The starting design is a 64-residue minibinder that lays a four-stranded sheet and its loops against helices and loops of the target, a transposase zinc-ribbon domain-containing protein from Cryptobacteroides (possibly just one domain of it). All structures here are predictions, and every binding outcome is computed from them rather than measured.

Target sequence: MKVNGTLSVEDHGAFPVYQDSRSAAGRCLECGDEIVYGRLDKKFCCKECKNRWHNRQARNSRIFRMKVMNSLEKNYRILSGLIRDGVTDMDVSTLSQMGFNFTNVTACRKVRKHTEMWCFDIRFILTESSVKSISRVLPVVLR

Starting binder: EIDFHLRIDDFDDDGNLEVALAYKYKDENGKTRYLVLIYKYNPDKQRFDFYKSYDSDDEDFFLR

Predicted structure:
Amino acid sequence: MKVNGTLSVEDHGAFPVYQDSRSAAGRCLECGDEIVYGRLDKKFCCKECKNRWHNRQARNSRIFRMKVMNSLEKNYRILSGLIRDGVTDMDVSTLSQMGFNFTNVTACRKVRKHTEMWCFDIRFILTESSVKSISRVLPVVLR
Amino acid sequence: EIDFHLRIDDFDDDGNLEVALAYKYKDENGKTRYLVLIYKYNPDKQRFDFYKSYDSDDEDFFLR
């Protein structure tokens, strides 16, 4: 079947080349090429790009996990040392200068104007300017 | 009195590392026991959080 070639071909450059309302957002997440055909939620231009993207995410997630784990271990050593030295309260700035990273915890719960935080079995209360009540909390079965 | 250790290994054999916090304690009969808490990476929260716990009498599994 021949296309109506005169109209289609000759107007291609002067007529808007796209008729699709999603032309502003349809690019492959891996290679950046425009996604011309497919469902509106299509995110990859081909299966190879999809596979490469997912494989890279898995590898980067493993690298991120190791960074978080190392930071958690450092945080735990800092808190354990404070407890050993009998310190239960400390300024946020001082704790940060010791290398503590407040984004790497194992649990947190916001309670009114402060945040209860956990680094493994060590609990502390984060206020705007200070960390309070640093203590080790044993599992219930050991109490 | 409770002794404890933090250890990193692939405890689930799933290819991903976990963090274990283990306690050495004596039960009511004076037998030495180990309580192990496993923390696993949660990708939805982008942090490690508590996954499971178990008791054991295997010291070699507890410490490295």

Below, residues numbered above 60 are the target's and the rest are the binder's. The binder's I8, L17, V19 and F48 gather around the target's M69, while L6, V19 and Y39 meet F120. Y23 hydrogen bonds to D121 and lies against L138, P139 and L142, and N16 and Y41 contact R65. Each variant is made from, and compared with, the best design so far, which I call the template.

The first variant carries F4P, and predicted affinity increases. In the binder's N-terminal loop, phenylalanine touches the target's Y76 and R136, whereas proline keeps only R136. Meanwhile the neighboring D3 forms salt bridges with R84 and R136, and L21 picks up Y76. Proline restricts the backbone, so it may hold the loop where the acid can reach the arginines. This variant becomes the template.

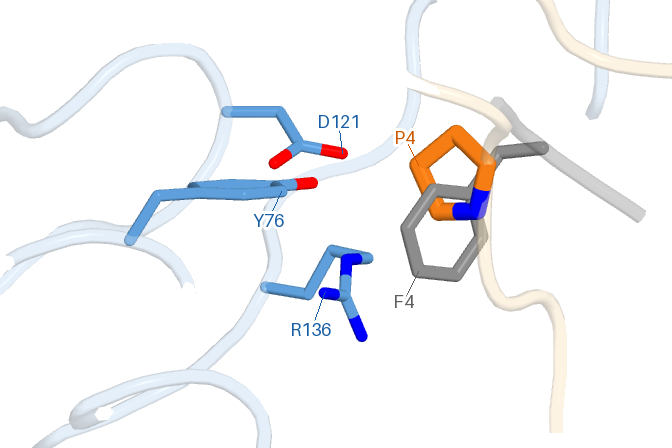
F4P beside the target's Y76, D121 and R136, with the old side chain gray, the new one orange and target residues blue. Each close-up shows one of several predicted models, with close polar atoms joined by dashes; the description keeps to bonds found in a majority of the models.

With Y23F and Y41S together, predicted affinity decreases sharply. No reliable binding pose emerges, so there are no new contacts to read. Phenylalanine lacks the hydroxyl that Y23, on strand 2, offers to D121, and serine lacks the ring that Y41, on strand 3, rests against F64 and R65. Either loss could be responsible.

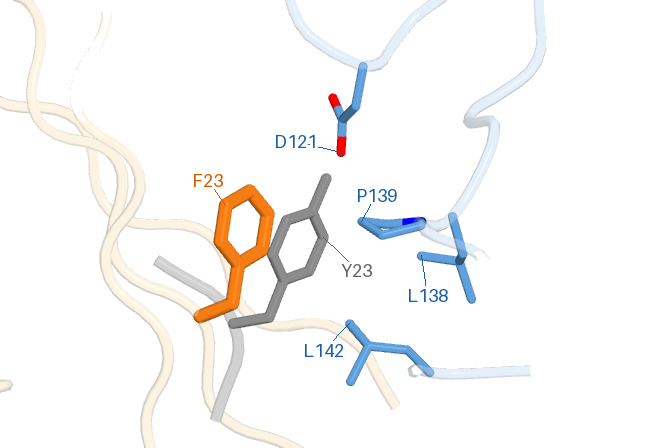
Y23F, laid onto the earlier design's pose, near the target's D121, L138, P139 and L142.

Pairing D3E with Y41F increases predicted affinity. The longer glutamate keeps the salt bridge to R84 and now packs against R136 instead of pairing with its charge. F41 covers F64 and R65 as tyrosine did, suggesting that the hydroxyl is dispensable there, and L21 lets go of Y76. The contacts don't show why this is better or which mutation helps. Both join F4P in the template.

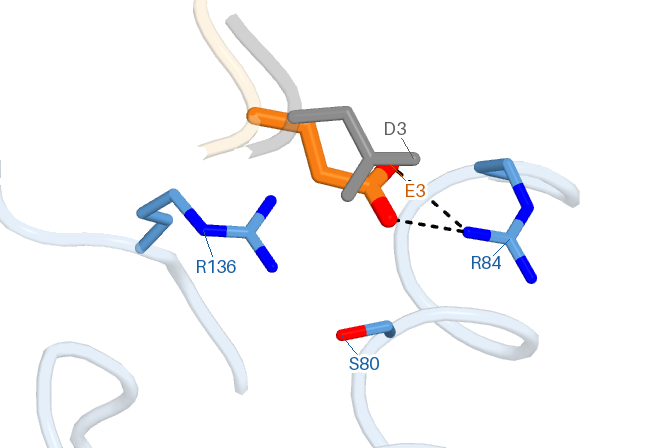
D3E with the target's S80, R84 and R136.

Y39W leaves predicted affinity about the same. On strand 3, tyrosine packs against T106 and F120 and hydrogen bonds to the F120 backbone. Tryptophan retains the packing without that bond; elsewhere, R47 leaves T106 and L21 regains Y76. These changes may roughly cancel, and the template keeps tyrosine.

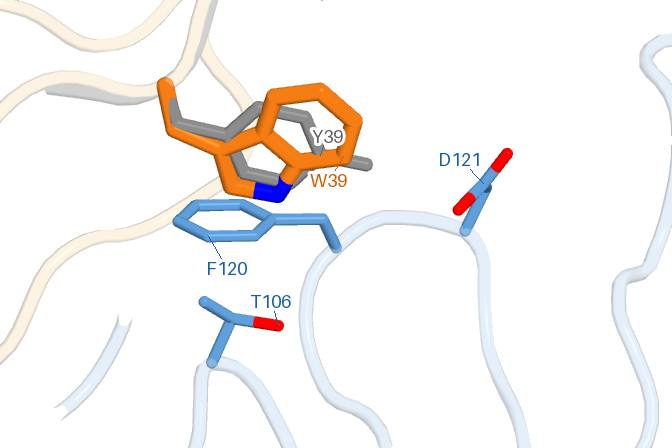
Y39W next to the target's T106, F120 and D121.

After I2L, predicted affinity is essentially unchanged. Both isomers rest on the target's L138 from the N-terminal loop, so this greasy contact seems indifferent to where the side chain branches. I8 gains a contact with E73 to no evident benefit, and I2 stays.

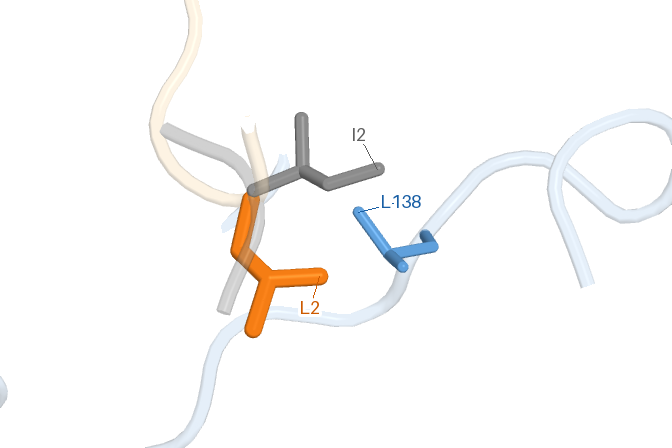
I2L and the target's L138.

Combining Y39W with P43A also gives no real change in predicted affinity. Tryptophan repeats its earlier pattern of contacts, and this time F48 also loses R65. Position 43 lies in a loop with no persistent target contact as either proline or alanine, which may be why the added mutation matters little. Neither is kept.

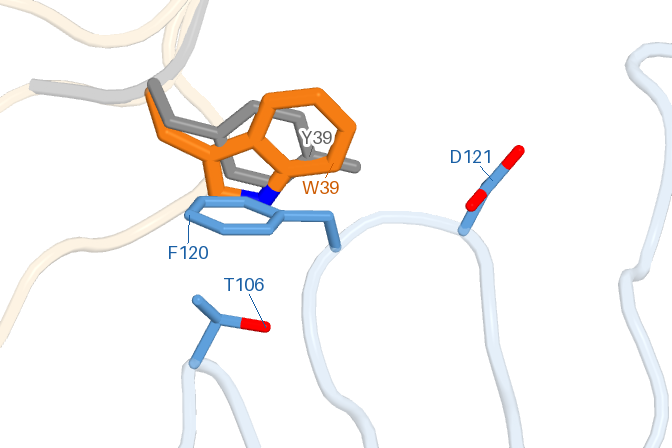
Y39W, in the variant with P43A, near the target's T106, F120 and D121.

The variant with I2V and L6Q shows a large decrease in predicted affinity. The shorter valine gives up L138 and makes a backbone hydrogen bond to R136. On strand 1, leucine sits against the rings of Y76 and F120, but glutamine only grazes them and E73. Y23 also loses L138, and L35 loses L142. A polar amide is a plausible misfit on that aromatic surface, though valine could share the blame. The template stands.

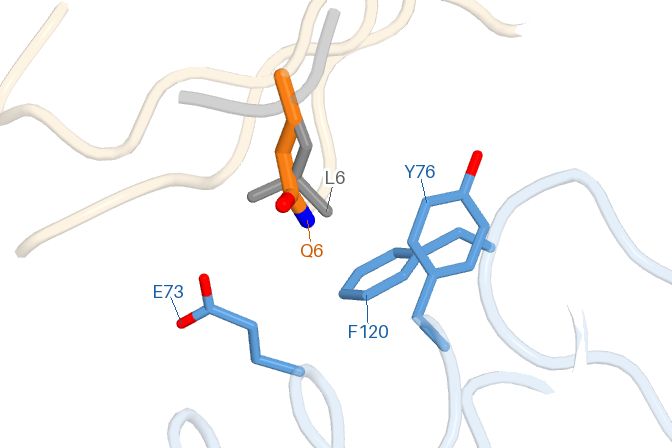
L6Q among the target's E73, Y76 and F120.

E3S with Y39M decreases predicted affinity steeply, and the binder cannot be placed with confidence. Serine has no charge to pair with R84, while methionine offers neither a ring for T106 and F120 nor a hydroxyl for the F120 backbone. The two effects cannot be separated, and both mutations are dropped.

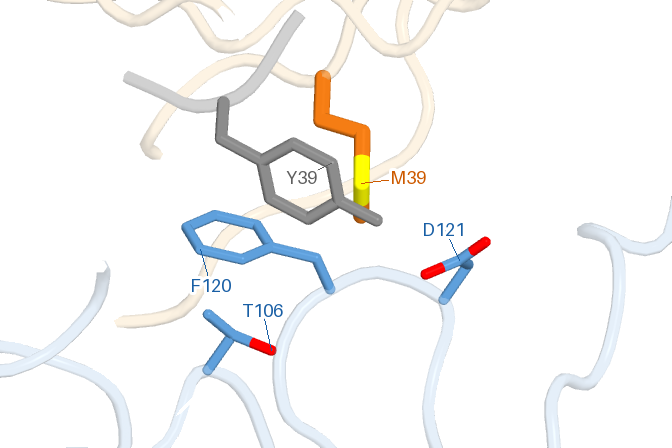
Y39M with the target's T106, F120 and D121.

When Y23F is made alone, predicted affinity decreases substantially. The ring still touches D121, but the hydrogen bond is gone, along with the packing on L138, P139 and L142; R47 also slips off T106. Only a hydroxyl has been removed, so I infer that its bond to D121 holds the ring against the hydrophobic loop. This mutation could be enough to explain the earlier result with Y41S. Y23 remains.

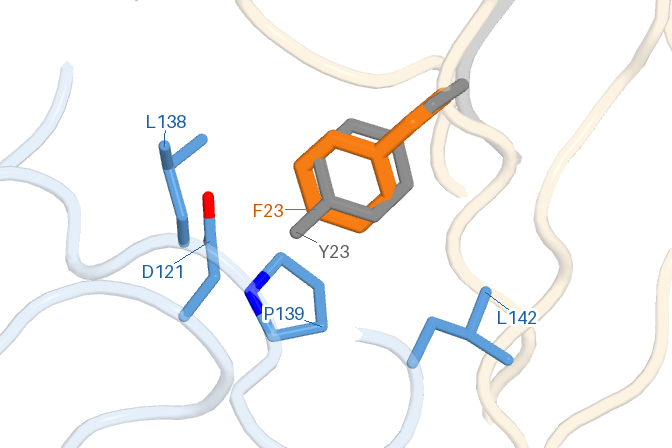
Y23F as a single mutation, beside the target's D121, L138, P139 and L142.

Predicted affinity holds level with D55I. The aspartate on strand 4 has no lasting contact with the target, and isoleucine just brushes V141, while I8 picks up E73. The site is probably too peripheral for added hydrophobic surface to pay off, and the mutation is not adopted.

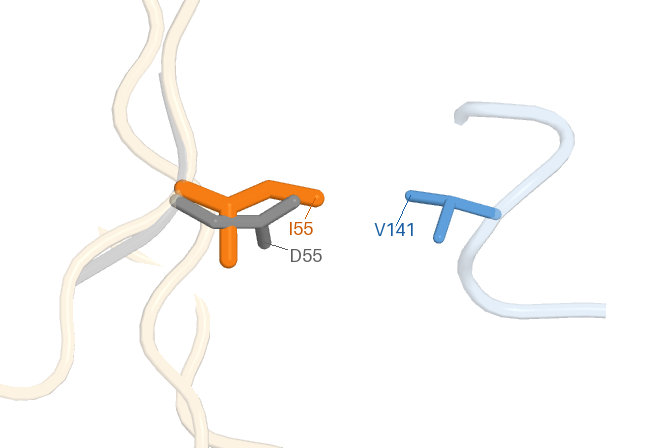
D55I near the target's V141.

E3W brings a large decrease in predicted affinity. Tryptophan lies against both R84 and R136, but it cannot form glutamate's salt bridge to R84. Aromatic rings often stack well on arginine, yet here the negative charge appears to be worth more, although the extra bulk may also hurt. The template keeps E3.

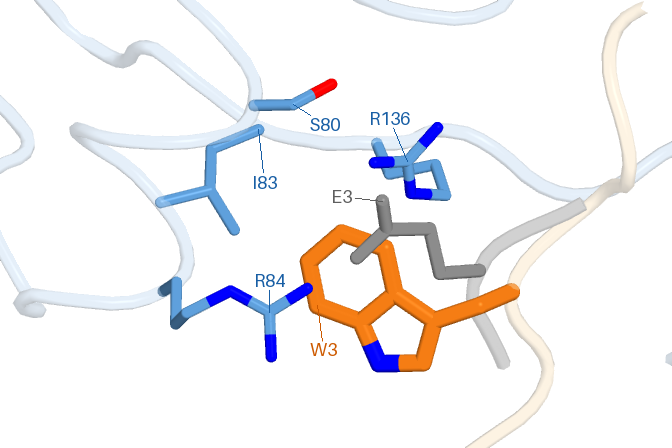
E3W with the target's S80, I83, R84 and R136.

For E18Q, predicted affinity is much as before. This strand 2 glutamate only skims M69, and glutamine makes no consistent contact. With no salt bridge to the target to lose, removing the charge seems to cost little, and E18 stays.

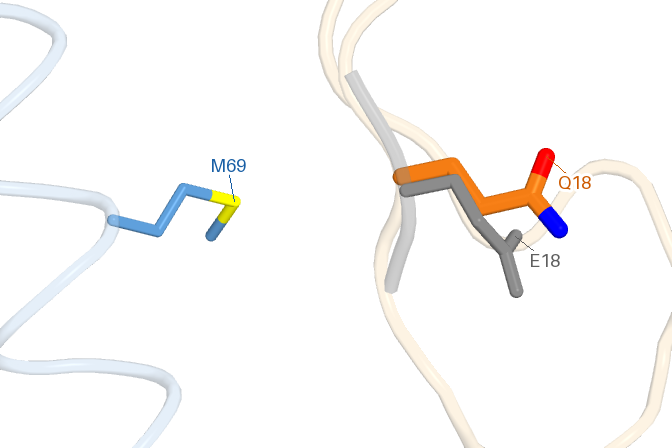
E18Q and the target's M69.

Making I2L and L35Y together has no appreciable effect on predicted affinity. L2 again rests on L138, and on strand 3 tyrosine covers P139, V141 and L142 just as leucine does. L21 gains Y76 and R47 loses T106. The patch apparently has room for a ring without rewarding it, so the template is unchanged.

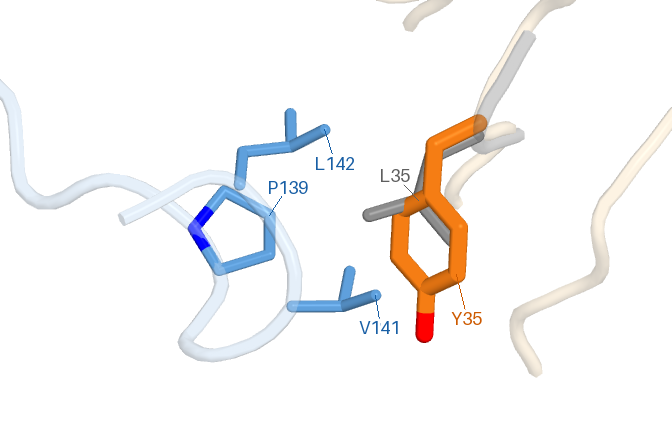
L35Y against the target's P139, V141 and L142.

Predicted affinity decreases markedly with P4L and I8L. Locally little changes, since L4 still touches R136 and L8, on strand 1, still touches M69. However, E3 loses both its salt bridge to R84 and its packing on R136, and L21 loses F120. That fits the idea that proline positions the neighboring acid, though a contribution from I8L cannot be excluded. Neither mutation goes forward.

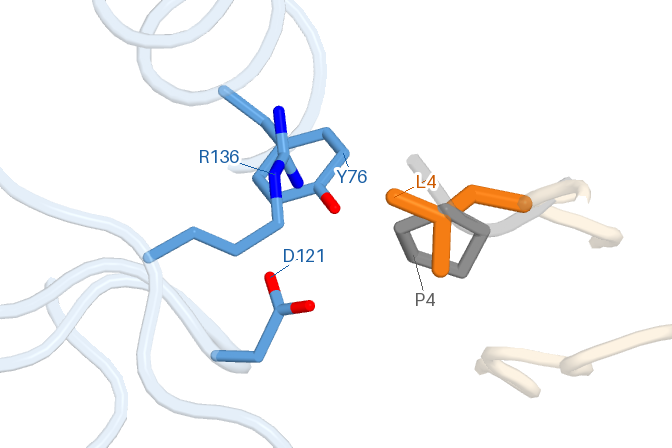
P4L near the target's Y76, D121 and R136.

Y23H plus F41L gives a severe decrease in predicted affinity, with no dependable pose. Histidine can hydrogen bond, but it is shorter than tyrosine and may not reach D121 while covering the hydrophobic loop. Leucine removes the flat ring from F64 and R65. The sensitivity of position 23 makes it a suspect, but this pair does not isolate it, and both are discarded.

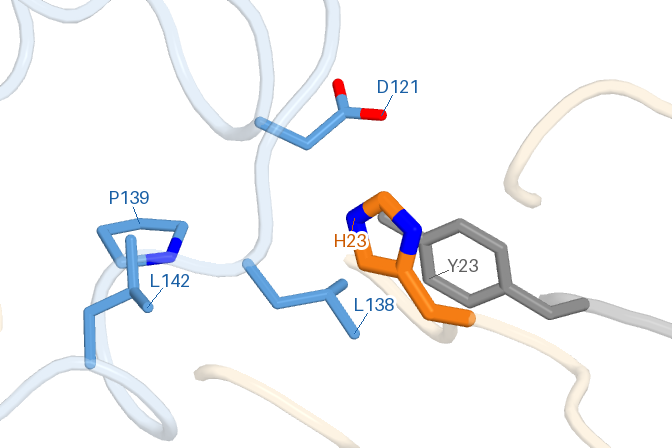
Y23H with the target's D121, L138, P139 and L142.

N16D makes little difference to predicted affinity. In this binder loop, asparagine's hydrogen bond to R65 becomes a salt bridge. The stronger electrostatic attraction may be offset by the cost of stripping water from a charged group, so adding a salt bridge is no guarantee of a gain. N16 is retained.

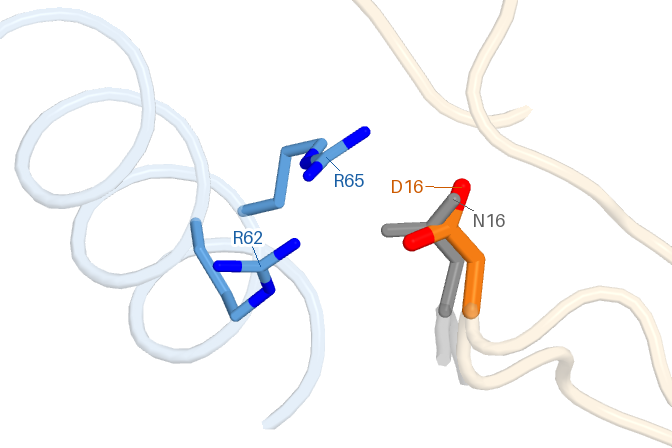
N16D beside the target's R62 and R65.

With V19I, predicted affinity stays about where it was. Either side chain, on strand 2, packs against M69 and F120. Both are β-branched and suit a strand, and the extra carbon finds no new partner, so valine stays.

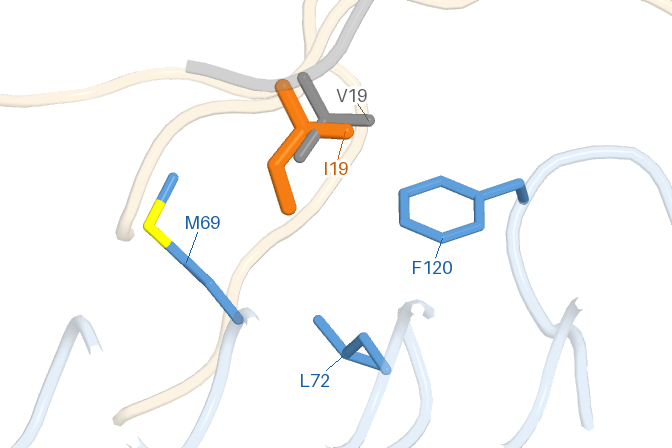
V19I among the target's M69, L72 and F120.

The best design overall is the template carrying D3E, F4P and Y41F. Its predicted affinity is far higher than that of the starting design, and its interface is modelled with confidence.

Final binder: EIEPHLRIDDFDDDGNLEVALAYKYKDENGKTRYLVLIYKFNPDKQRFDFYKSYDSDDEDFFLR

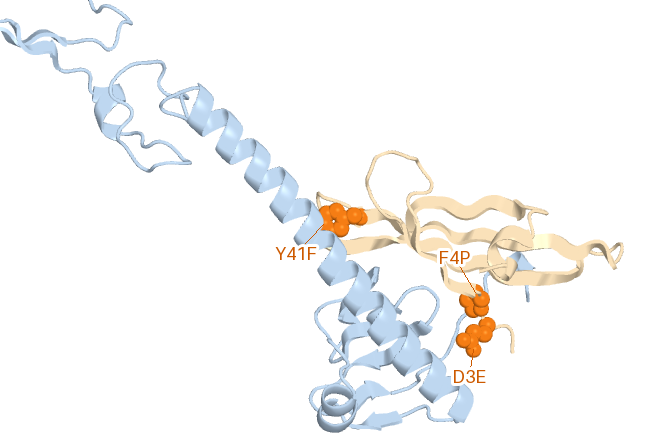
The final complex, with the target pale blue, the binder pale orange and side chains that differ from the start as orange spheres.

For this target, the predictions favor a hydrophobic sheet face held by a few well-placed polar groups. The clearest preferences, each backed by a single mutation, are tyrosine at binder position 23, bonding to the target's D121 and covering L138, P139 and L142; an acid at position 3, facing R84 and R136; and proline next to it at position 4. The favored designs also keep L6 on Y76 and F120, I8, L17, V19 and F48 around M69, and aromatic rings at position 39, on T106 and F120, and position 41, on F64 and R65. Similar hydrophobic side chains are tolerated at 2, 19 and 35, as is tryptophan at 39, while the changes at 16, 18, 43 and 55 offer no predicted gain.

The predictions argue most directly against removing the hydroxyl at 23 or trading the acid at 3 for an uncharged ring. Replacing P4, putting a polar residue at 6 and dropping the ring at 39 or 41 also look unfavorable, though each of those warnings rests on paired mutations.